# Refining a minibinder against a DUF5615 domain-containing protein

The surface covered by the binder combined a strand near the target's C-terminus, the helix beside it, and a neighbouring stretch of helix and loop. It mixed hydrophobic side chains with arginine and lysine. The target was a DUF5615 domain-containing protein from the bacterial candidate phyla, and the binder was a 69-residue miniprotein.

Target sequence: MKAIEMKFLLDENVAKSVAQGLREADFTVFHILDIGLVGATDEKVFAFAREKKLIIITHDKDFSNLIRFPLRKHYGVIILRLSNQTPPNVIFYLRRFLAARKNIKSKLVILSEGGARIIT

Starting binder sequence: QPWVYEITTGSDLVDMLLEFYGGDPKTREFLEKLRKYVKKLEKKGYSFKEILEIIAILWEAFEKWLAAQ

A model of the two together, with the target as the first chain:
Amino acid sequence: MKAIEMKFLLDENVAKSVAQGLREADFTVFHILDIGLVGATDEKVFAFAREKKLIIITHDKDFSNLIRFPLRKHYGVIILRLSNQTPPNVIFYLRRFLAARKNIKSKLVILSEGGARIIT
Amino acid sequence: QPWVYEITTGSDLVDMLLEFYGGDPKTREFLEKLRKYVKKLEKKGYSFKEILEIIAILWEAFEKWLAAQ
Repeated sequence: MKAIEMKFLLDENVAKSVAQGLREADFTVFHILDIGLVGATDEKVFAFAREKKLIIITHDKDFSNLIRFPLRKHYGVIILRLSNQTPPNVIFYLRRFLAARKNIKSKLVILSEGGARIIT
Repeated sequence: QPWVYEITTGSDLVDMLLEFYGGDPKTREFLEKLRKYVKKLEKKGYSFKEILEIIAILWEAFEKWLAAQ
């Protein structure tokens, strides 16, 4: 039996140390800076994530635009809206949200310390 | 008390948008008008899926208008 593994693409506005912290927790993580997409438009980042079946993690609230980034066309988008934006805090809340989940395909997630809001 | 929750109404979605974007006066004015309109649609029995599409279309039109100012 093959389980679908969640794989992540961290946008360039997310610290590379967040990617490293998630990898240490056994997540498969790519960072925009490591794959040669620096300066790419949000649409190009979205298209790449769709092609590679990657979950986007970003601080950029523009990814909440449901016309530009339709829910049915992605494997998940997590928008970070944390008041404490330090990498340890980001890693903590990402791990908390992800701990009980197998996938977030077609879901827009707004992650804050007070909770995760999901639009499906 | 659940830490994870679903947004399932247009009114709740617009409230979220006001939280995120309402610091800009023009955007706040638009979103407050949108909130009233969405509440009318909800009273008329429009589904969340229908309202979501309407919000997305109006939001994109507003963004284009704002960029042109």

All structures and binding outcomes here came from computational prediction, and none was measured. Each candidate was compared with the parent sequence, meaning the best design up to that point. Mutations always refer to the binder.

## 1. Ile7→Asn

Ile7, in the loop after the binder's first strand, lay against the target's Arg117 and Ile119 and shared a backbone hydrogen bond with Ile118. The Ile7→Asn form was predicted to grip the target far less tightly, and it was dropped.

The candidate could not be placed reliably on the target, so its contacts were unknown. A small polar amide was probably a poor substitute for a hydrocarbon next to the target's Ile119.

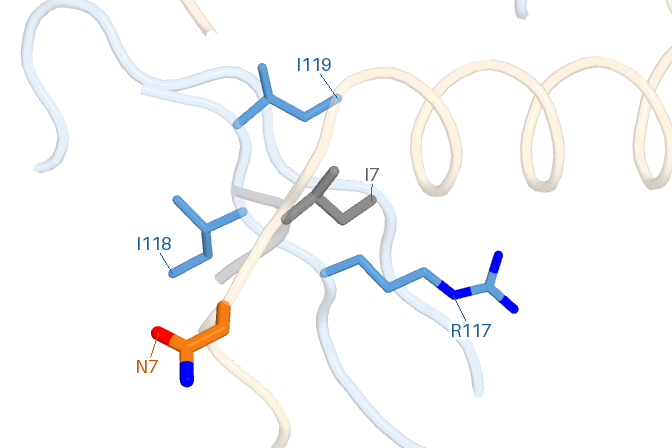
Ile7→Asn, overlaid on the parent's pose near Arg117, Ile118 and Ile119, with the old side chain gray, the new one orange and target residues blue. These views use one predicted model apiece and draw its polar contacts as dashes; the text counts only contacts that most of the models share.

## 2. Met16→Lys

Met16, on the binder's first helix, rested against the target's Ile110, Arg117 and Ile119. Had Met16→Lys gone ahead, the parent sequence would have remained by far the better predicted binder, so methionine stayed.

Again, no trustworthy arrangement of the complex emerged. Lysine would have brought a positive charge next to isoleucines and an arginine, a setting likely to resist it.

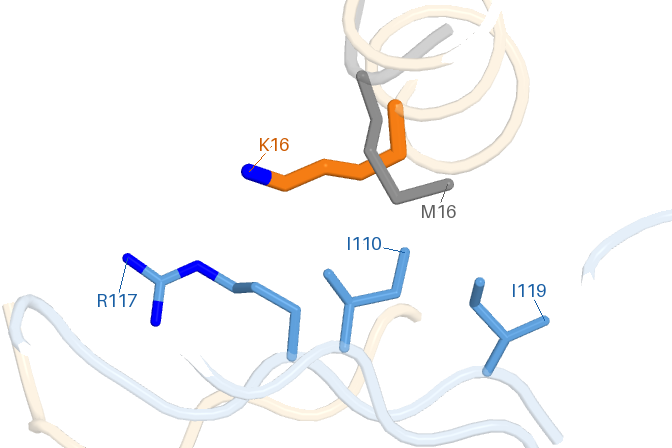
Met16→Lys with the target's Ile110, Arg117 and Ile119.

## 3. Val4→Ile

Val4, on the binder's strand, touched only the target's Ile118. With Val4→Ile, the binder was predicted to grip the target better, and this candidate became the parent sequence.

Ile4 kept that contact and reached Phe97 and Arg101 on the target. The binder's Glu6 also gained a salt bridge to Arg101, and its Ile7 settled against Ile118. Isoleucine retains the β-branching that suits a strand, and its extra carbon plausibly filled space that valine had left open.

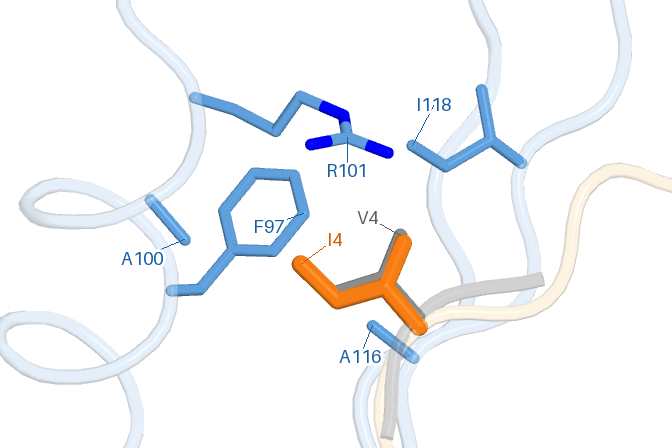
Val4→Ile with the target's Phe97, Ala100, Arg101, Ala116 and Ile118.

## 4. Glu6→Gln

Glu6, further along the binder's strand, paired with the target's Arg101 and leaned on Ile118. Against the parent sequence, Glu6→Gln likely lost on predicted binding and was set aside.

Gln6 still met Ile118, but the salt bridge disappeared, as did the contact between the binder's Ile7 and Ile118. New contacts elsewhere did not make up the difference. Because glutamine is nearly the same shape as glutamate, the missing charge was the likeliest cause.

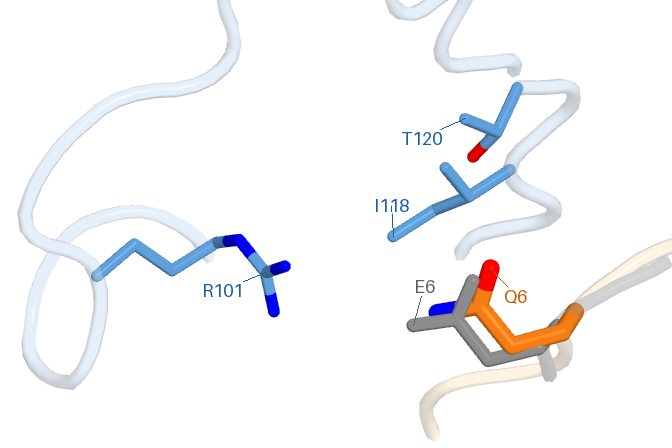
Glu6→Gln with the target's Arg101, Ile118 and Thr120.

## 5. Tyr5→Trp/Glu19→Ile

The binder's Tyr5 touched the target's Gly115 and made backbone hydrogen bonds with Ala116 and Ile118, while Glu19, on the first helix, formed a salt bridge with Arg117. The predicted verdict on Tyr5→Trp/Glu19→Ile was an impaired binder, and neither mutation was kept.

Trp5 preserved the backbone bonds and spread over the target's Gly114, Gly115 and Arg117, but Ile19 only grazed Arg117. Losing the charge pair may have outweighed the broader ring contact, although the two effects could not be separated.

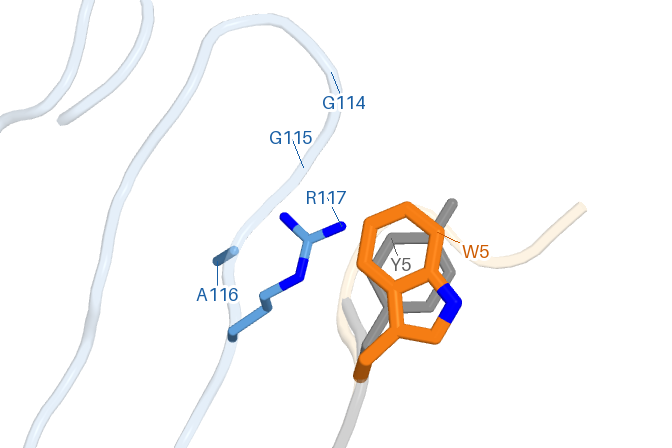
The Tyr5→Trp mutation of this pair, with the target's Gly114, Gly115, Ala116 and Arg117.

## 6. Met16→Glu

This candidate put an acid where the binder's Met16 met the target's Ile110, Arg117 and Ile119. On this prediction, Met16→Glu would have made binding much weaker, so the parent sequence stood.

Glu16 formed a salt bridge with Arg117 but gave up both isoleucines, and the binder's Ile7 lost touch with Ile118. With charges of either sign faring badly, the site appeared to need hydrophobic cover more than an ion pair.

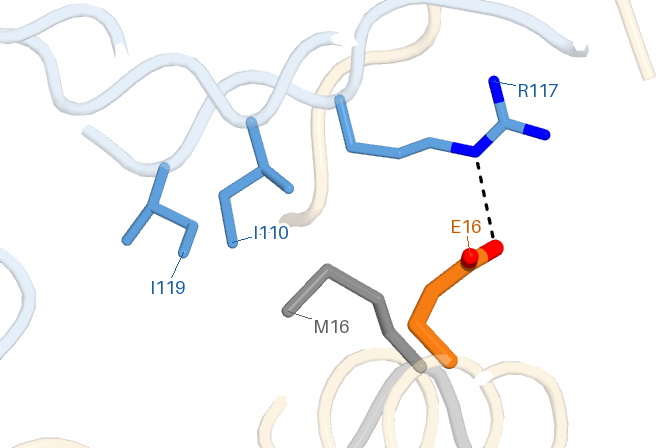
Met16→Glu with the target's Ile110, Arg117 and Ile119.

## 7. Phe20→Tyr

Phe20, on the binder's first helix, lay against the target's Arg81 and Ile110. The Phe20→Tyr form was predicted to grip the target more tightly and was carried forward.

Tyr20 kept both contacts, and its backbone gained a hydrogen bond to Arg81. The added hydroxyl had no evident partner, so any benefit may have come indirectly, through a small shift in how the helix sat.

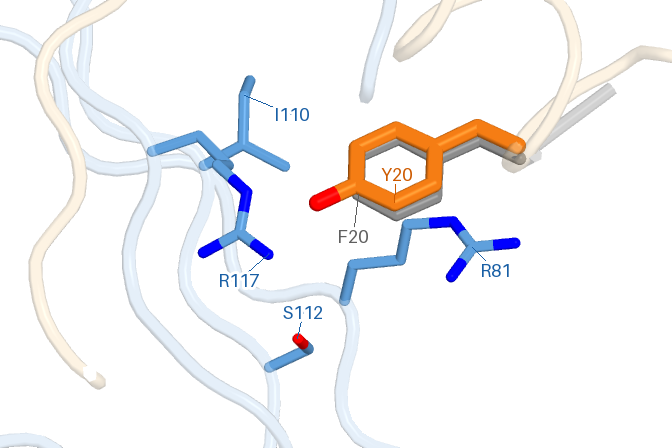
Phe20→Tyr with the target's Arg81, Ile110, Ser112 and Arg117.

## 8. Ile7→Met

The binder's Ile7 now touched the target's Arg117, Ile118 and Ile119, in addition to its backbone bond. Adopting Ile7→Met would have left the parent sequence much the stronger binder in the prediction, and the mutation was discarded.

Met7 retained the backbone bond and met Arg117 and Ile119, but no longer rested on Ile118. The binder's Leu13 also left Ile119, and Tyr20 lost its bond to Arg81. Hydrophobicity alone seemed insufficient here, and the longer, unbranched chain may have unsettled the nearby helix.

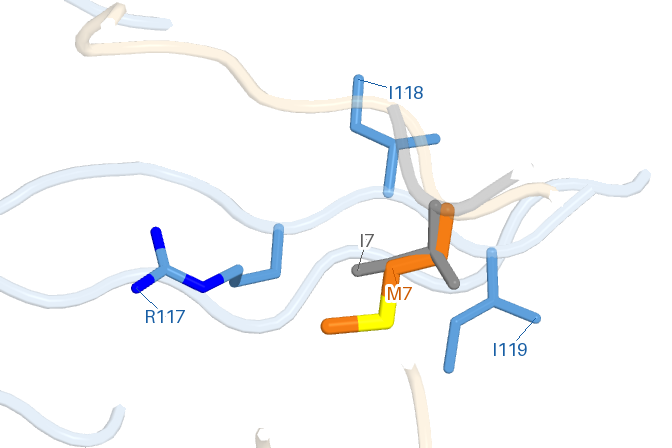
Ile7→Met with the target's Arg117, Ile118 and Ile119.

## 9. Tyr5→Gln

Tyr5 bonded through its backbone to the target's Ala116 and Ile118 and, in this parent, lay against Arg117. With Tyr5→Gln, the binder was expected to grip the target about the same, so tyrosine was retained.

Gln5 kept these contacts and added a hydrogen bond to Arg117. The binder's Trp3 shifted toward the target's Ala100 and away from Tyr93, Leu111 and Glu113. Gains and losses may have cancelled, and position 5 seemed to contribute mainly through its backbone.

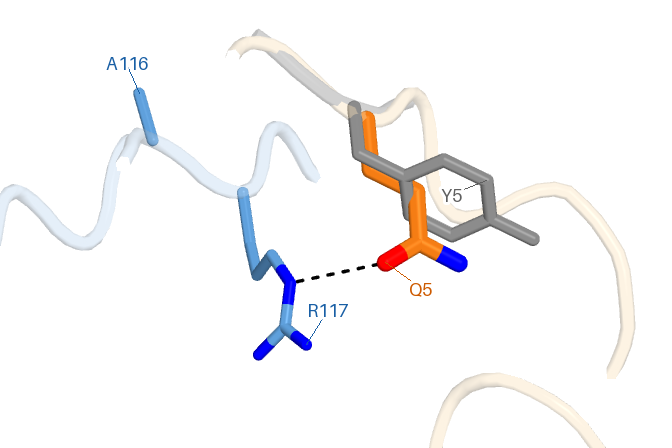
Tyr5→Gln with the target's Ala116 and Arg117.

## 10. Ile7→Val

Valine removed one carbon from the binder's Ile7, which spanned the target's Arg117, Ile118 and Ile119. Ile7→Val was predicted to lose on binding against the parent sequence and went no further.

Val7 held the backbone bond and still touched Arg117 and Ile119, but its packing with Ile118 was gone. The penalty was milder than for asparagine or methionine, suggesting that the site favored a β-branched hydrocarbon of isoleucine's size.

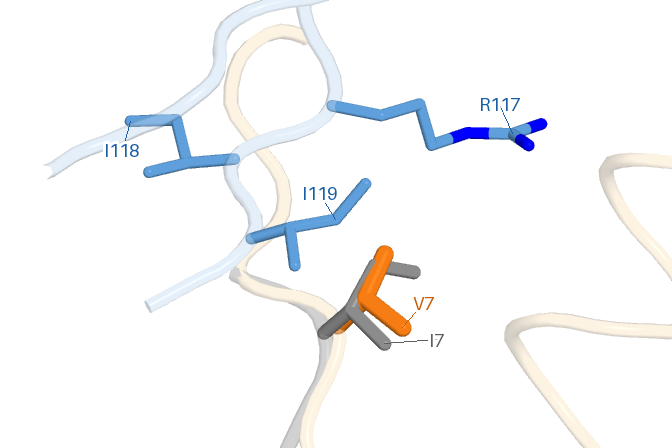
Ile7→Val with the target's Arg117, Ile118 and Ile119.

## 11. Tyr21→Gln

Tyr21, on the binder's first helix, rested against the target's Lys61. For Tyr21→Gln, the computed verdict was a severely impaired binder, and the parent sequence was unchanged.

Gln21 still touched Lys61 and gained hydrogen bonds to its backbone and to the target's Ser64. However, the binder's Glu6 left Ile118, Leu52 left Ile119, and Glu63 traded a salt bridge with Lys61 for a hydrogen bond to Asn65. These scattered changes suggested that the large ring had helped seat the whole binder.

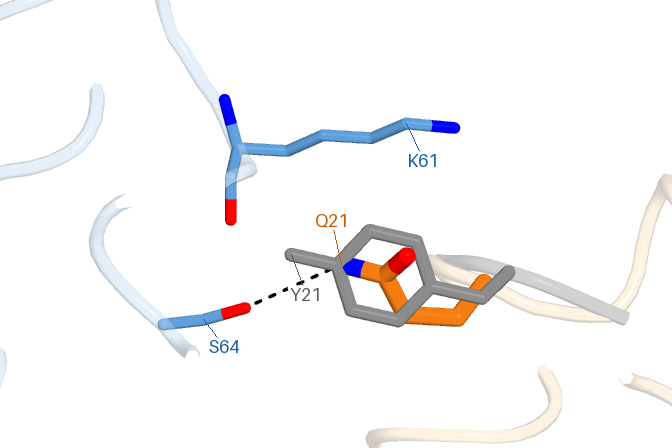
Tyr21→Gln with the target's Lys61 and Ser64, the parent overlaid on the candidate's pose.

## 12. Leu52→Lys

Leu52, on the binder's third helix, touched the target's Leu66 and Ile119. The prediction was that Leu52→Lys would weaken binding, and leucine stayed.

Lys52 made a hydrogen bond to the backbone of the target's Thr120 but abandoned both hydrophobic partners. A polar bond that competes with water was probably poor compensation for uncovering them.

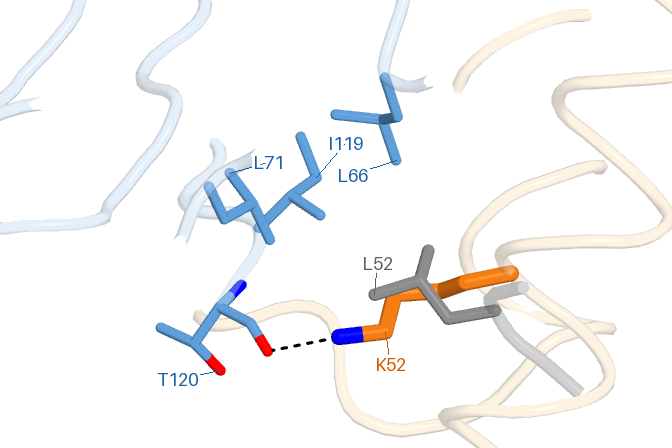
Leu52→Lys with the target's Leu66, Leu71, Ile119 and Thr120.

## 13. Ala56→Trp

One turn further along that helix, the binder's Ala56 sat against the target's Leu66 and Ile67. The Ala56→Trp form was modelled as gripping far less tightly and was rejected.

Trp56 touched the target's Ser64 and Leu66 but lost Ile67. Where even alanine reaches the target, there is usually little spare room, so the bulky ring probably hindered the helix's close approach.

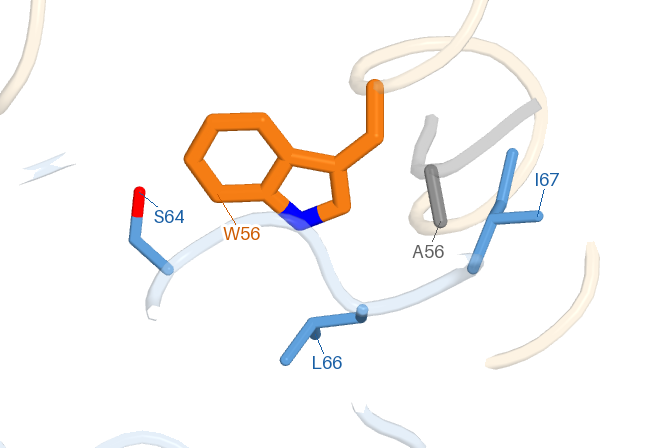
Ala56→Trp with the target's Ser64, Leu66 and Ile67.

## 14. Glu60→Asp

Glu60, also on the binder's third helix, leaned on the target's Ile67. Once Glu60→Asp went ahead, the parent sequence was outperformed in predicted binding, and this candidate replaced it.

Asp60 kept Ile67 while touching and hydrogen bonding to the target's Asn65. The binder's Glu63 also bonded to Asn65, despite coming close to the like-charged Asp62 of the target. The shorter side chain plausibly held its carboxylate at a better distance for Asn65.

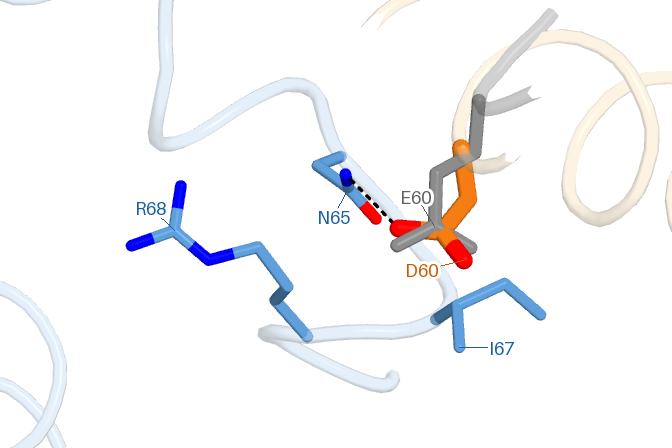
Glu60→Asp with the target's Asn65, Ile67 and Arg68.

## 15. Ile4→Tyr/Tyr21→His

The binder's Ile4 touched the target's Phe97, Arg101 and Ile118, while Tyr21 lay against Lys61 and Arg81. With Ile4→Tyr/Tyr21→His, the predicted grip was far worse, and both mutations were dropped.

Tyr4 extended its contacts to the target's Ala100 and Ala116, whereas His21 kept only Lys61. The binder's Glu19 and Tyr20 gained contacts, but Leu52 left Ile119. Crowding at position 4 or reduced cover at position 21 could have been responsible, and this candidate alone could not distinguish them.

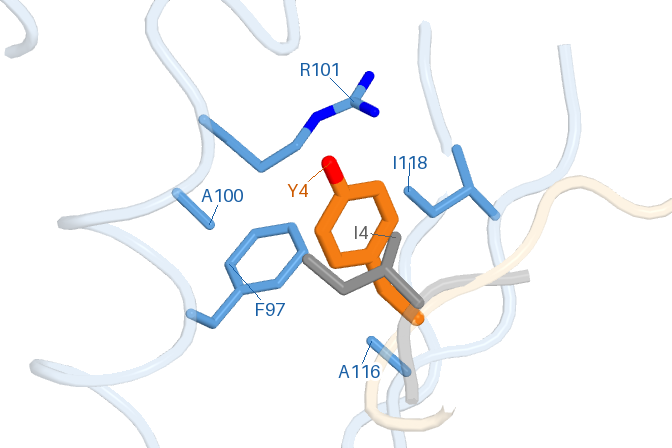
The Ile4→Tyr mutation of this pair, with the target's Phe97, Ala100, Arg101, Ala116 and Ile118.

## 16. Tyr21→His

Here histidine alone replaced the binder's Tyr21, the ring against the target's Lys61 and Arg81. Set beside the parent sequence, Tyr21→His was the likely loser on predicted binding and was not kept.

His21 again missed Arg81. The binder's Glu19 gained a salt bridge to Arg117, but Tyr5, Glu6 and Tyr20 lost interactions. Like glutamine, histidine may have been too small to stand in for tyrosine. The loss was less severe than for the double mutant, implying that Tyr4 had added a cost despite its wider contacts.

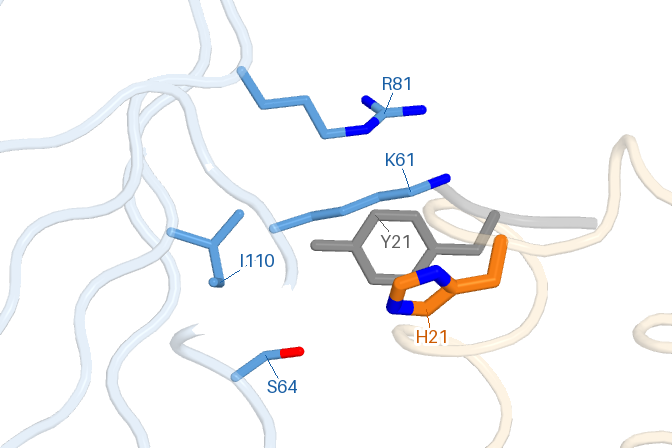
Tyr21→His with the target's Lys61, Ser64, Arg81 and Ile110.

## 17. Met16→Phe

An aromatic ring replaced the binder's Met16, which bridged the target's Ile110, Arg117 and Ile119. The prediction marked Met16→Phe as an impaired binder, so methionine remained.

Phe16 kept Ile110 and Arg117 but missed Ile119, and the binder's Ile7 lost contact with Arg117. Staying hydrophobic cost less than introducing a charge had, but a rigid ring probably could not follow the surface as flexible methionine did.

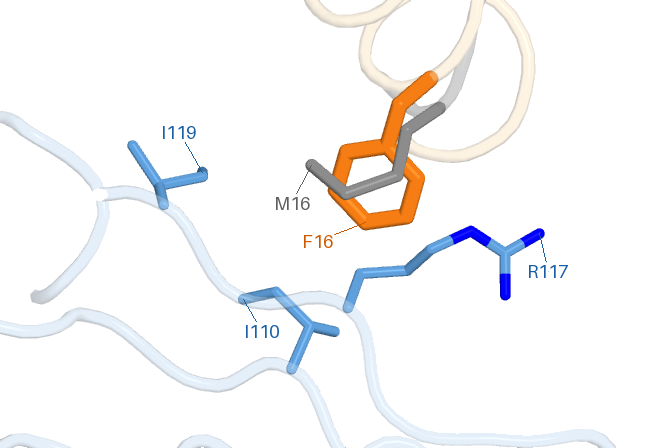
Met16→Phe with the target's Ile110, Arg117 and Ile119.

## 18. Trp3→Phe

Trp3, just before the binder's strand, nestled among the target's Tyr93, Arg96, Phe97, Leu111 and Gly115 and hydrogen bonded to the backbone of Glu113. On this prediction, Trp3→Phe would have made binding weaker, and it was passed over.

Phe3 retained only the backbone pairing that this position had with the target's Ala116. Phenylalanine lacks tryptophan's breadth and its ring NH, which likely explained the loss of both the packing and the Glu113 bond.

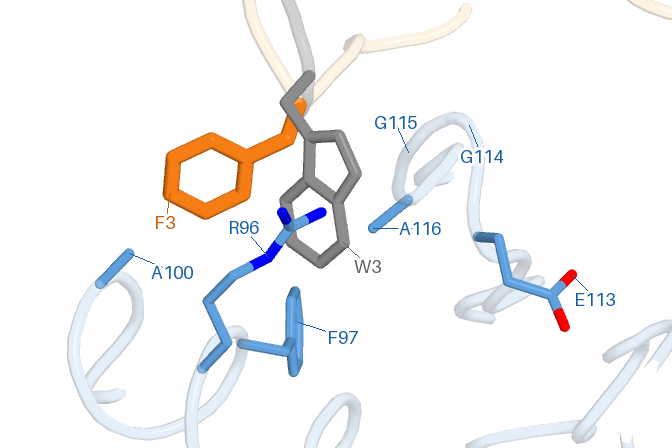
Trp3→Phe with the target's Arg96, Phe97, Ala100, Glu113, Gly114, Gly115 and Ala116.

## 19. Glu19→Asp/Tyr20→Met

In this parent, the binder's Glu19 had no persistent partner, while Tyr20 touched the target's Arg81 and Ile110 and bonded to Arg81 through its backbone. The Glu19→Asp/Tyr20→Met form was predicted to grip more tightly and became the parent sequence.

Asp19 formed salt bridges with the target's Arg81 and Arg117, and its backbone bonded to Arg81. Met20 kept Arg81 and Ile110 and reached Lys61 with both packing and a backbone hydrogen bond. The binder's Tyr21 gained bonds to Ser64 and the Lys61 backbone. A short acid beside a flexible hydrophobe may have fitted this basic patch more closely, but neither mutation was tested alone.

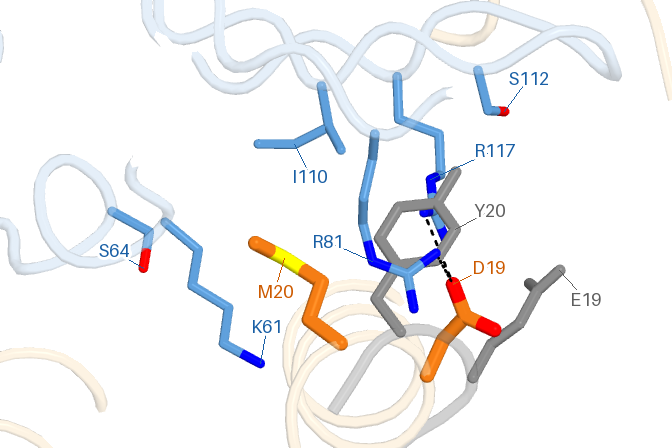
Glu19→Asp/Tyr20→Met with the target's Lys61, Ser64, Arg81, Ile110, Ser112 and Arg117.

## The final design and what the target favored

The best design overall differed from the start by Val4→Ile/Glu19→Asp/Phe20→Met/Glu60→Asp. It was predicted to bind far better than the starting binder, with a confidently modelled interface.

Final binder sequence: QPWIYEITTGSDLVDMLLDMYGGDPKTREFLEKLRKYVKKLEKKGYSFKEILEIIAILWDAFEKWLAAQ

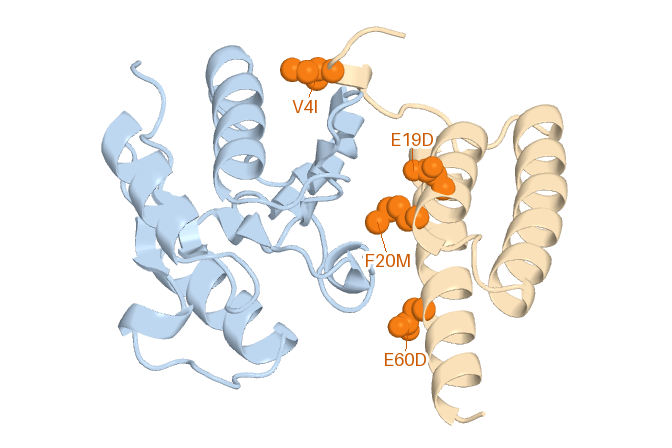
The final complex, with the target pale blue, the binder pale orange and side chains that differ from the start shown as orange spheres.

The predictions favored a binder strand paired by its backbone with the target's Ala116 and Ile118. Along it, they preferred tryptophan at binder position 3, isoleucine at 4 and 7, and glutamate at 6 facing the target's Arg101. Position 5 accepted either tyrosine or glutamine.

On the binder's first helix, they favored flexible methionine at 16 over the target's Ile110 and Ile119, aspartate at 19 together with methionine at 20 beside the target's arginines, and tyrosine at 21 against Lys61. On the third helix, they favored leucine at 52 and a small residue at 56 against the target's Leu66 and Ile67, with aspartate at 60 reaching Asn65.

The changes to avoid, by these predictions, were charges at binder positions 16 and 52, a large ring at 56 and probably at 4, smaller side chains at 3 and 21, and any of the tested replacements for Ile7. New hydrogen bonds or salt bridges tended to accompany better predicted binding when the hydrophobic fit was preserved, and worse when they came at its expense.